Minibinder design against an Ignisphaera DUF2299 domain-containing protein

The starting design was a 70-residue minibinder that laid two helices against a helical face of its target, a DUF2299 domain-containing protein from Ignisphaera, and paired a short strand with one of the target's own. All structures and outcomes here were computed, not measured.

Target sequence: MFEEEFIGVEWVKKVEELLKGFGARFEAEESVRIHVGDVIVEVSESGGGFAIALSIEIPKSLSLEDVDRCANAYRDMLKLLVKSGTEPSYELDTSIGYTFLRATIELKDVSEVLDLLRKMLS

Starting binder: RRFSRRDDDGRVKISFDEMPVLFALLLFQAYLRVARDGGDDPEIKFIVPDKMDEIAELSRELFREHRRRD

Predicted complex (target, then binder):
Amino acid sequence: MFEEEFIGVEWVKKVEELLKGFGARFEAEESVRIHVGDVIVEVSESGGGFAIALSIEIPKSLSLEDVDRCANAYRDMLKLLVKSGTEPSYELDTSIGYTFLRATIELKDVSEVLDLLRKMLS
Amino acid sequence: RRFSRRDDDGRVKISFDEMPVLFALLLFQAYLRVARDGGDDPEIKFIVPDKMDEIAELSRELFREHRRRD
């Protein structure tokens, strides 16, 4: 069967194929958002290349439940970073009424994106 | 110091060398504060040791990978 694809963004399809192979939970539009526990991993185009950003929400309250959730998300982010073997840049973003801790890795092309995702998801 | 600040509009760039240690300490302090303020919740005693041990180990591994002894 010949399938006419009107995505306009072929890298998204390549990432989707990889993620389906891992059974990952994701949403794909102009970027790909992957749910790894309480960590949001987002793959997007950046400056002629790509970026993978890992984000966790820092709670505003210090309830036991919120602190525990944040610790779980942080632990999961650290696990992904260890697997990646990369040195991300970190950012604390409070500009939209929420606080996010974000680790971002800049990549040159889709091949590097796929390689990094394989490391983190395996 | 531990943090590098570049933006005053709610964005702070955190040095990677210090982030795993600093955030682990902040989480530990948050757990202690919760235990003191409302809640000698027995669950905190079971959760905090295991989780903080794992976070500390991961932090040490990242720290070793990003700091090279010469």
């Amino acid at each position: 069967m010949f399938e006419e694809e009107f995505i306009g963004v072929e890298w998204v399809k390549k990432v989707e194929e990889l993620l389906k192979g891992f059974g990952a939970r994701f949403e794909a539009e102009e970027s790909v958002r992957i749910h790894v526990g309480d960590v949001i991993v987002e793959v997007s185009e950046s400056g002629g290349g790509f970026a993978i950003a890992l984000s966790i929400e820092i709670p505003k309250s210090l309830s036991l439940e919120d602190v525990d959730r944040c610790a779980n998300a942080y632990r999961d982010m650290l696990k992904l970073l260890v697997k990646s073997g990369t040195e991300p840049s970190y950012e604390l973003d409070t500009s939209i009424g929420y606080t996010f801790l974000r680790a971002t890795i800049e990549l040159k092309d889709v091949s590097e994106v796929l390689d990094l995702l394989r490391k983190m998801l395996s | 110091r531990r943090f590098s600040r570049r933006d005053d509009d709610g964005r702070v760039k955190i040095s990677f060398d210090e982030m795993p240690v600093l955030f682990a300490l902040l989480l530990f302090q948050a757990y202690l504060r919760v235990a003191r303020d409302g809640g000698d919740d027995p669950e905190i005693k079971f959760i905090v040791p295991d989780k903080m041990d794992e976070i500390a180990e991961l932090s040490r591994e990242l720290f070793r990978e990003h700091r090279r002894r010469d």

Binder G10, V12 and I14 made backbone hydrogen bonds to target T94, L92 and Y90, while binder R11 formed salt bridges with E91 and D93. The binder's first helix gathered M19, F23 and L27 around target Y74. Its second ran from target L64 to E87, mixing hydrophobic contacts with salt bridges.

Each step mutated the reference, meaning the best design so far, and only improvements were carried forward. Mutated residues belong to the binder, and the partners they contacted to the target.

Step 1 swapped in F23I and R33W, and the design ended up a weaker predicted binder. F23 had rested against I58, C70 and Y74, and R33 against L62. The variant could not be placed reliably. A short, branched isoleucine may have lacked reach, or tryptophan may have been too bulky.

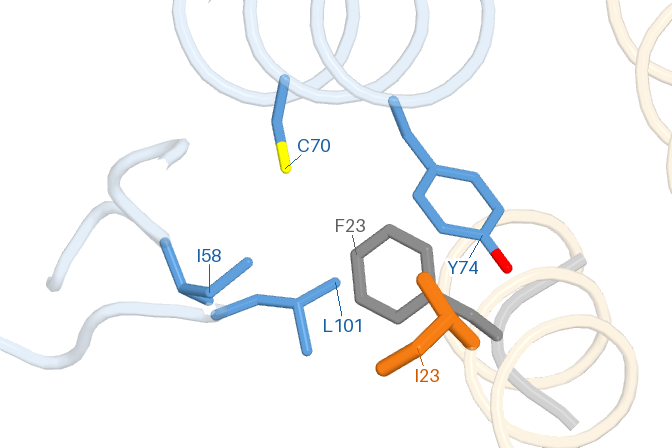
F23I beside target I58, C70, Y74 and L101, with the old side chain gray, the new one orange and target residues blue. Throughout, dashed lines are the polar contacts of just the one model drawn; a bond that most other predictions lack is treated as absent in the text.

In step 2, due to M19V and L58K, the modelled interaction was undermined. M19 had touched Y74 and Y90, and L58 had touched L78 and K79. No dependable pose emerged, but shortening one hydrophobic side chain and charging another plausibly hurt both patches.

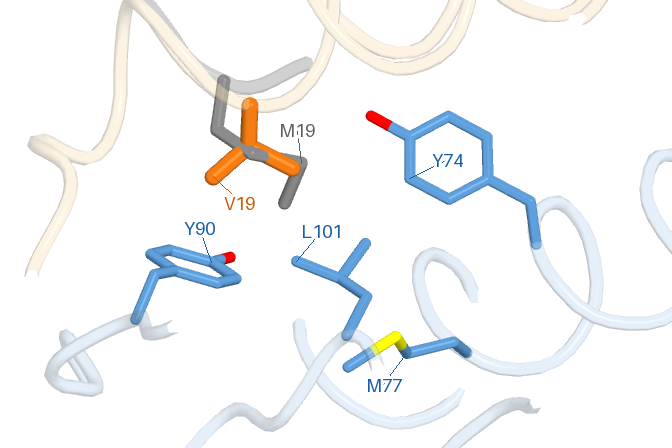
M19V with target Y74, M77, Y90 and L101.

The M19A and K51S form in step 3 was predicted to grip the target less tightly. Its placement was uncertain. Alanine probably could not reach methionine's tyrosine partners, and serine could not reproduce K51's salt bridge to D68.

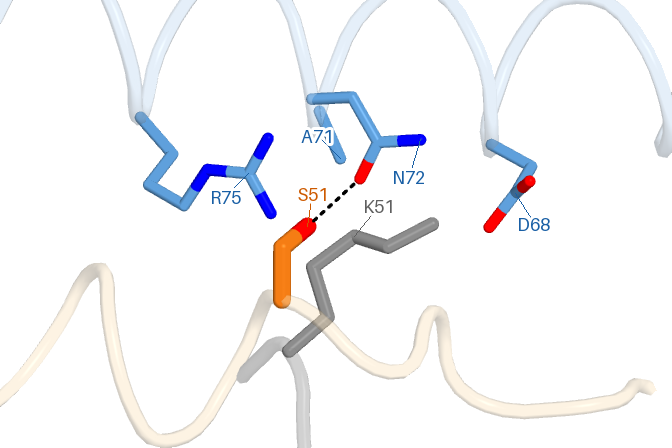
K51S with target D68, A71, N72 and R75.

For predicted binding, M19N and A30Y in step 4 were harmful. With no trustworthy pose, the cause stayed open: polar asparagine may have suited the tyrosine rings poorly, or the large Y30 may have crowded V67, where alanine had fitted.

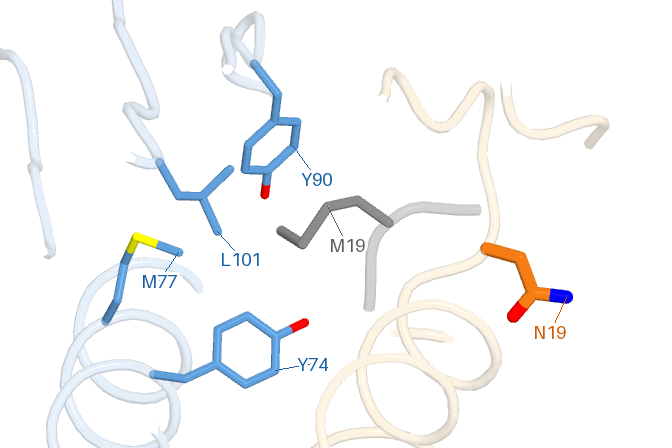
M19N laid onto the earlier pose, near target Y74, M77, Y90 and L101.

Once the binder acquired R11F and D41Q in step 5, the complex was expected to be less stable. The new contacts were unresolved. D41 had only grazed L64, so losing R11's charge beside E91 and D93 seemed the likelier cause.

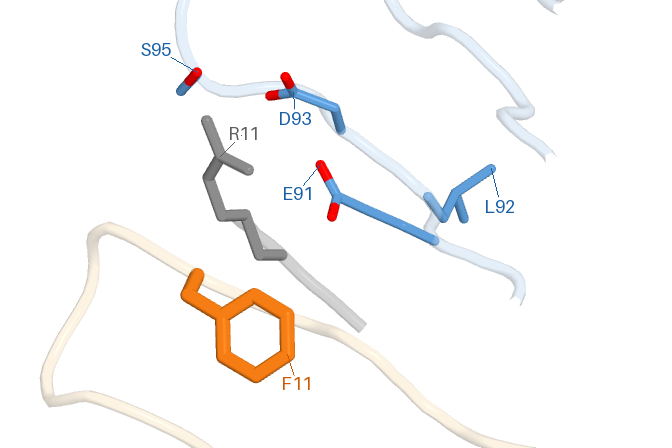
R11F laid onto the earlier pose, near target E91, L92, D93 and S95.

Step 6 swapped in F23M and I47R, giving a far stronger predicted binder and a new reference. M23 kept I58 and Y74 and exchanged C70 for L101, suggesting that a flexible chain fitted this hydrophobic patch better than a rigid ring. I47 had brushed D68, and R47 had no steady partner. Elsewhere, binder F16 and H66 gained packing on E87 and T86 respectively, binder R67 formed a salt bridge with E87, and binder L62 left L78. Neither mutation was tested alone.

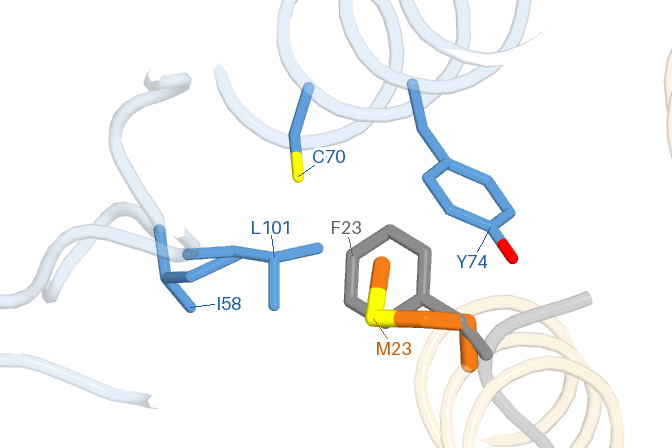
F23M with target I58, C70, Y74 and L101.

In step 7, due to I14F, I55M and L62Y, the computed interaction was severely undermined. I14 had bonded to Y90's backbone, I55 had lain against A71, Y74 and R75, and binder L62 against L81 and V82. The variant found no reliable pose, perhaps because longer or bulkier side chains overfilled these sites.

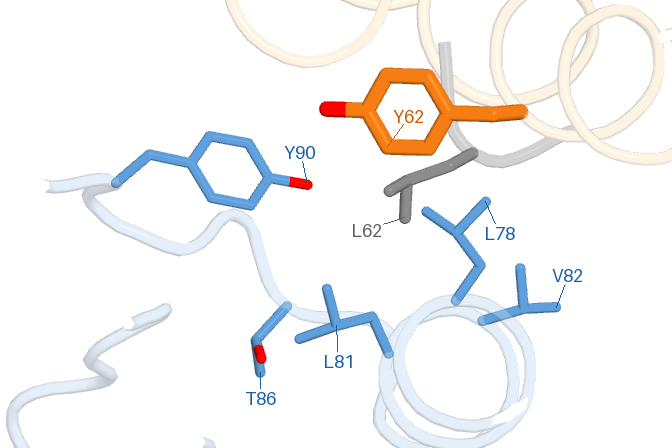
Binder L62Y laid onto the earlier pose, near target L78, L81 and V82.

The R1N, R5E and E65Q form in step 8 was predicted to grip more tightly and became the reference. E65 had skimmed V82 and G85, whereas Q65 packed against V82 and hydrogen-bonded to its backbone, as an amide donor can. Binder H66 lost a hydrogen bond to T86's backbone. Positions 1 and 5 had no lasting contacts before or after, though their altered charge may have contributed.

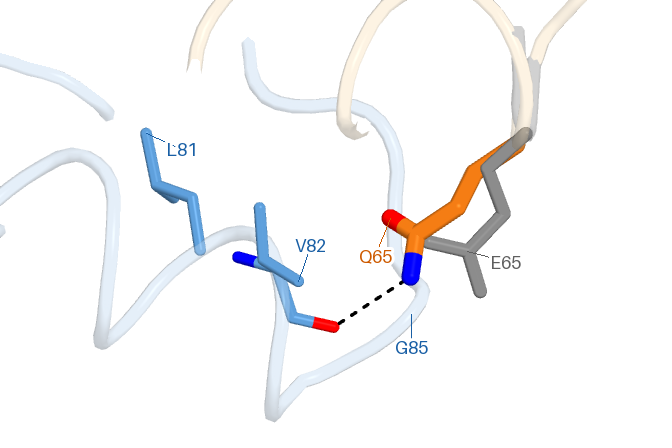
E65Q with target L81, V82 and G85.

For modelled binding, R11D and I14V in step 9 were very harmful. Arginine's salt bridge with D93 gave way to two neighbouring negative charges, which presumably repelled. V14 only grazed Y90, losing both the backbone bond there and I14's packing on L92.

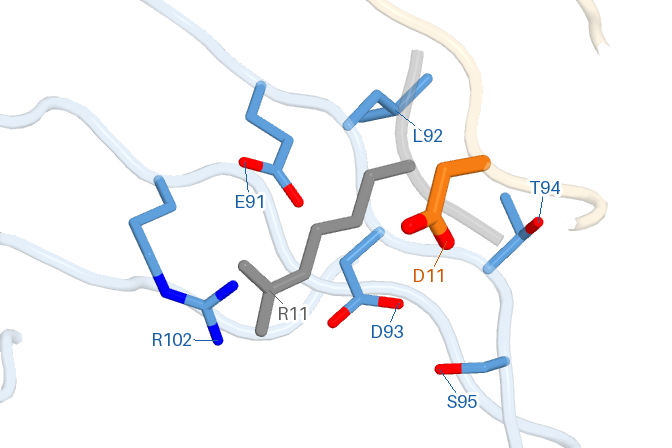
R11D with target E91, D93 and R102.

With V12M, F16Y and V34S acquired in step 10, the complex was expected to be far less stable. M12 kept the backbone bond to L92, while Y16 retained E87 and Y90 but lost P88. S34 still touched L64 and added hydrogen bonds to the backbone of target L62 and L64, which may not have repaid the cost of burying a hydroxyl.

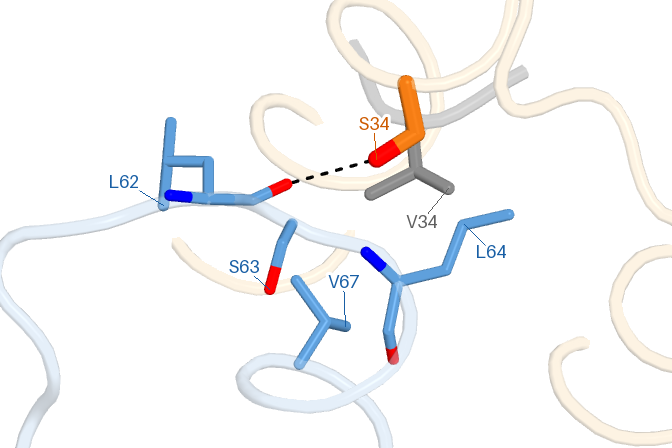
V34S with target L62, S63, L64 and V67.

Step 11 swapped in M19E and E54W, leaving a far weaker predicted binder. No pose was dependable. The mutations put a charge where M19 had met Y90 and L101 and removed the acid that had paired with R75 and K79; either could have been costly.

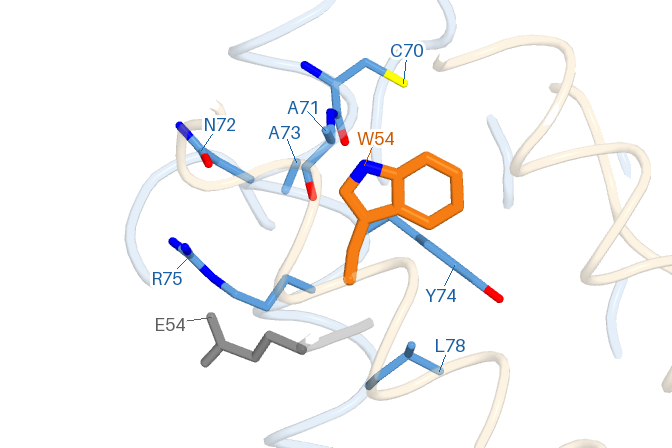
E54W laid onto the earlier pose, near target A71, Y74, R75 and L78.

In step 12, due to A30G and Y31R, the predicted interaction was badly undermined. A30 had touched V67, and Y31 had covered L64, V67, D68 and A71 while hydrogen-bonding to D68. Neither replacement held a steady contact, and glycine may also have loosened the helix.

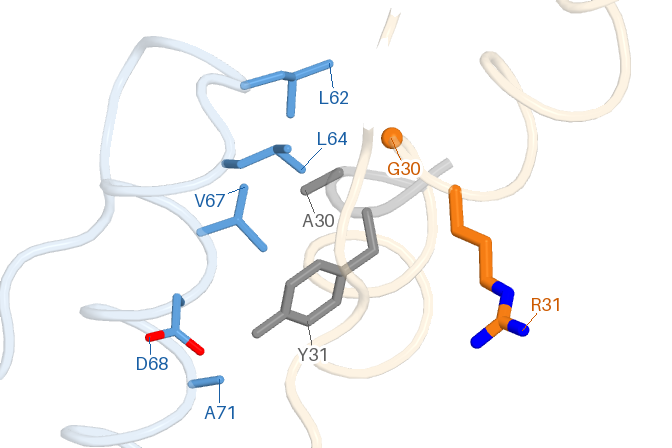
Y31R and A30G with target L64, V67, D68 and A71.

The L26D and K51I form in step 13 gripped far less tightly in the prediction. D26 lost leucine's light touch on I58, and binder M23 lost I58 too. I51 traded the D68 salt bridge and N72 hydrogen bond for packing on A71, N72 and R75. A charge near hydrophobic I58 was a plausible cause, though isoleucine could have shared the blame.

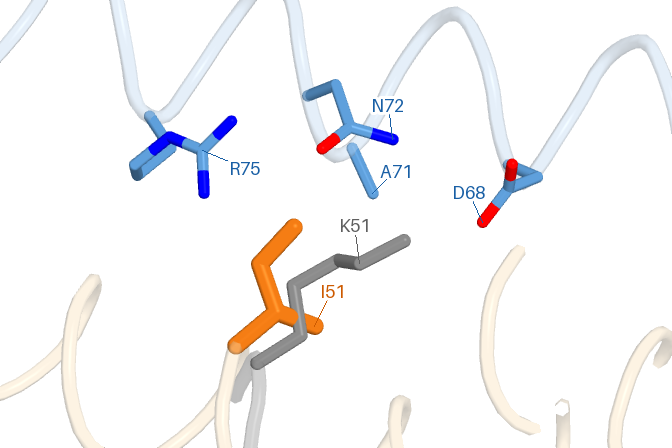
K51I with target D68, A71, N72 and R75.

For computed binding, V12A, R33I and V34I in step 14 were harmful. A12 kept the backbone bond to L92, I33 still met target L62, and I34 reached target L62 and V67 as well as L64. These contacts did not explain the decline.

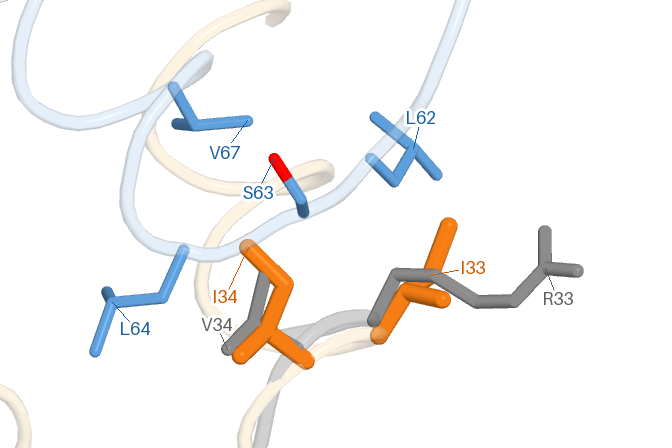
V34I and R33I with target L62, S63, L64 and V67.

When the binder acquired E54Y and Q65H in step 15, the modelled complex was far less stable. Y54 packed against and hydrogen-bonded to R75, but the salt bridges to R75 and K79 were gone. H65 touched V82 without bonding to its backbone. Packing apparently could not replace those polar pairings.

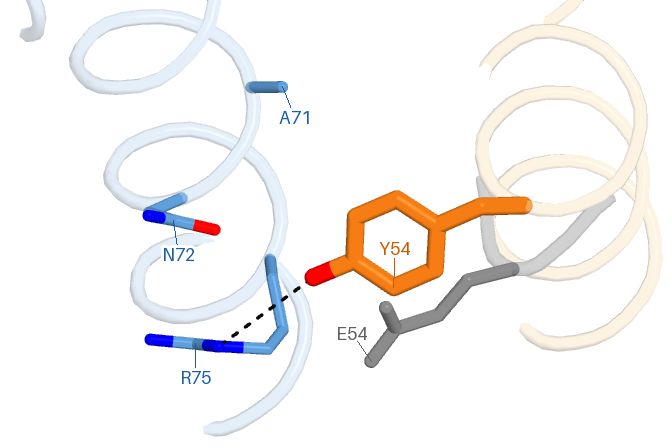
E54Y near target A71, N72 and R75, with the old binder laid onto the new pose.

Step 16 swapped in R11Y and K51E, and predicted binding ended up far weaker. Y11 lost arginine's hold on E91 and D93. E51 still hydrogen-bonded to N72 but set a negative charge beside D68, so both mutations seemed ill matched to acidic parts of the target.

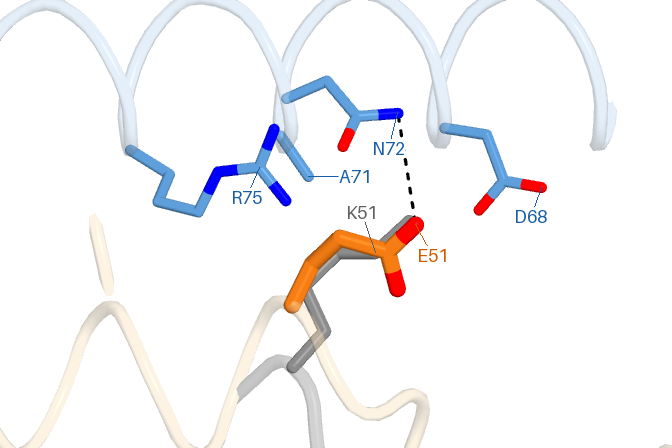
K51E with target D68, A71, N72 and R75.

In step 17, due to L26F and K51L, the predicted interaction was reinforced, and both were kept. F26 packed against I58 and P59, where leucine had hardly reached I58. L51 gave up lysine's polar bonds to lie on A71 and R75, and in this design binder R47 formed a salt bridge with D68, possibly compensating. The contrast with step 13 could reflect the ring at position 26, leucine suiting a helix better than isoleucine, or both.

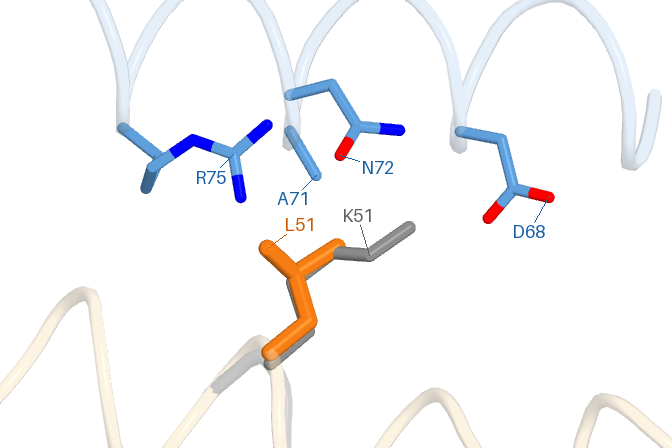
K51L with target D68, A71, N72 and R75.

The best design came from step 17 and carried R1N, R5E, F23M, L26F, I47R, K51L and E65Q. It was predicted to bind far better than the start, with a confidently modelled interface.

Final binder: NRFSERDDDGRVKISFDEMPVLMALFLFQAYLRVARDGGDDPEIKFRVPDLMDEIAELSRELFRQHRRRD

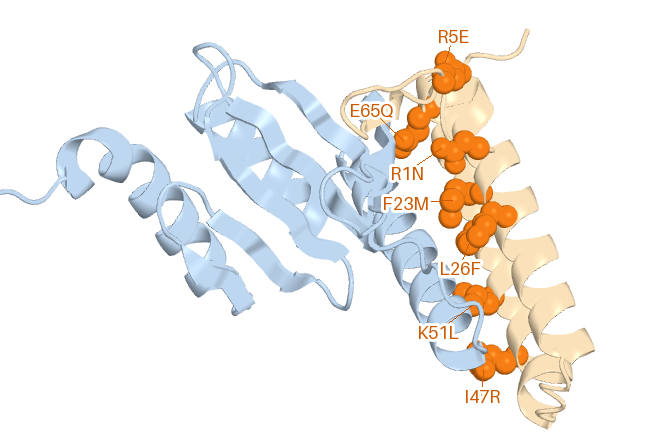
The final complex, with the target pale blue, the binder pale orange and side chains that differ from the start as orange spheres.

Because mutations always came in groups, preferences at single positions remained inferences. The predictions favored a hydrophobic first helix, with methionines at 19 and 23 against the target's Y74, Y90 and L101 patch, phenylalanine at 26 over I58 and P59, and A30, Y31 and V34 around target L64 and V67. On the binder's second helix they favored aliphatic side chains at 51, 55, 58 and 62. Around this core they favored intact strand pairing, arginine at 11 facing E91 and D93, glutamate at 54 facing R75 and K79, a positive residue within reach of D68, and glutamine at 65 for V82's backbone.

The predictions went against designs that shortened position 19 or made it polar, placed acids at 11, 26 or 51, replaced glutamate 54 with an aromatic, removed tyrosine 31, or put large rings at binder positions 14, 30, 33 or 62.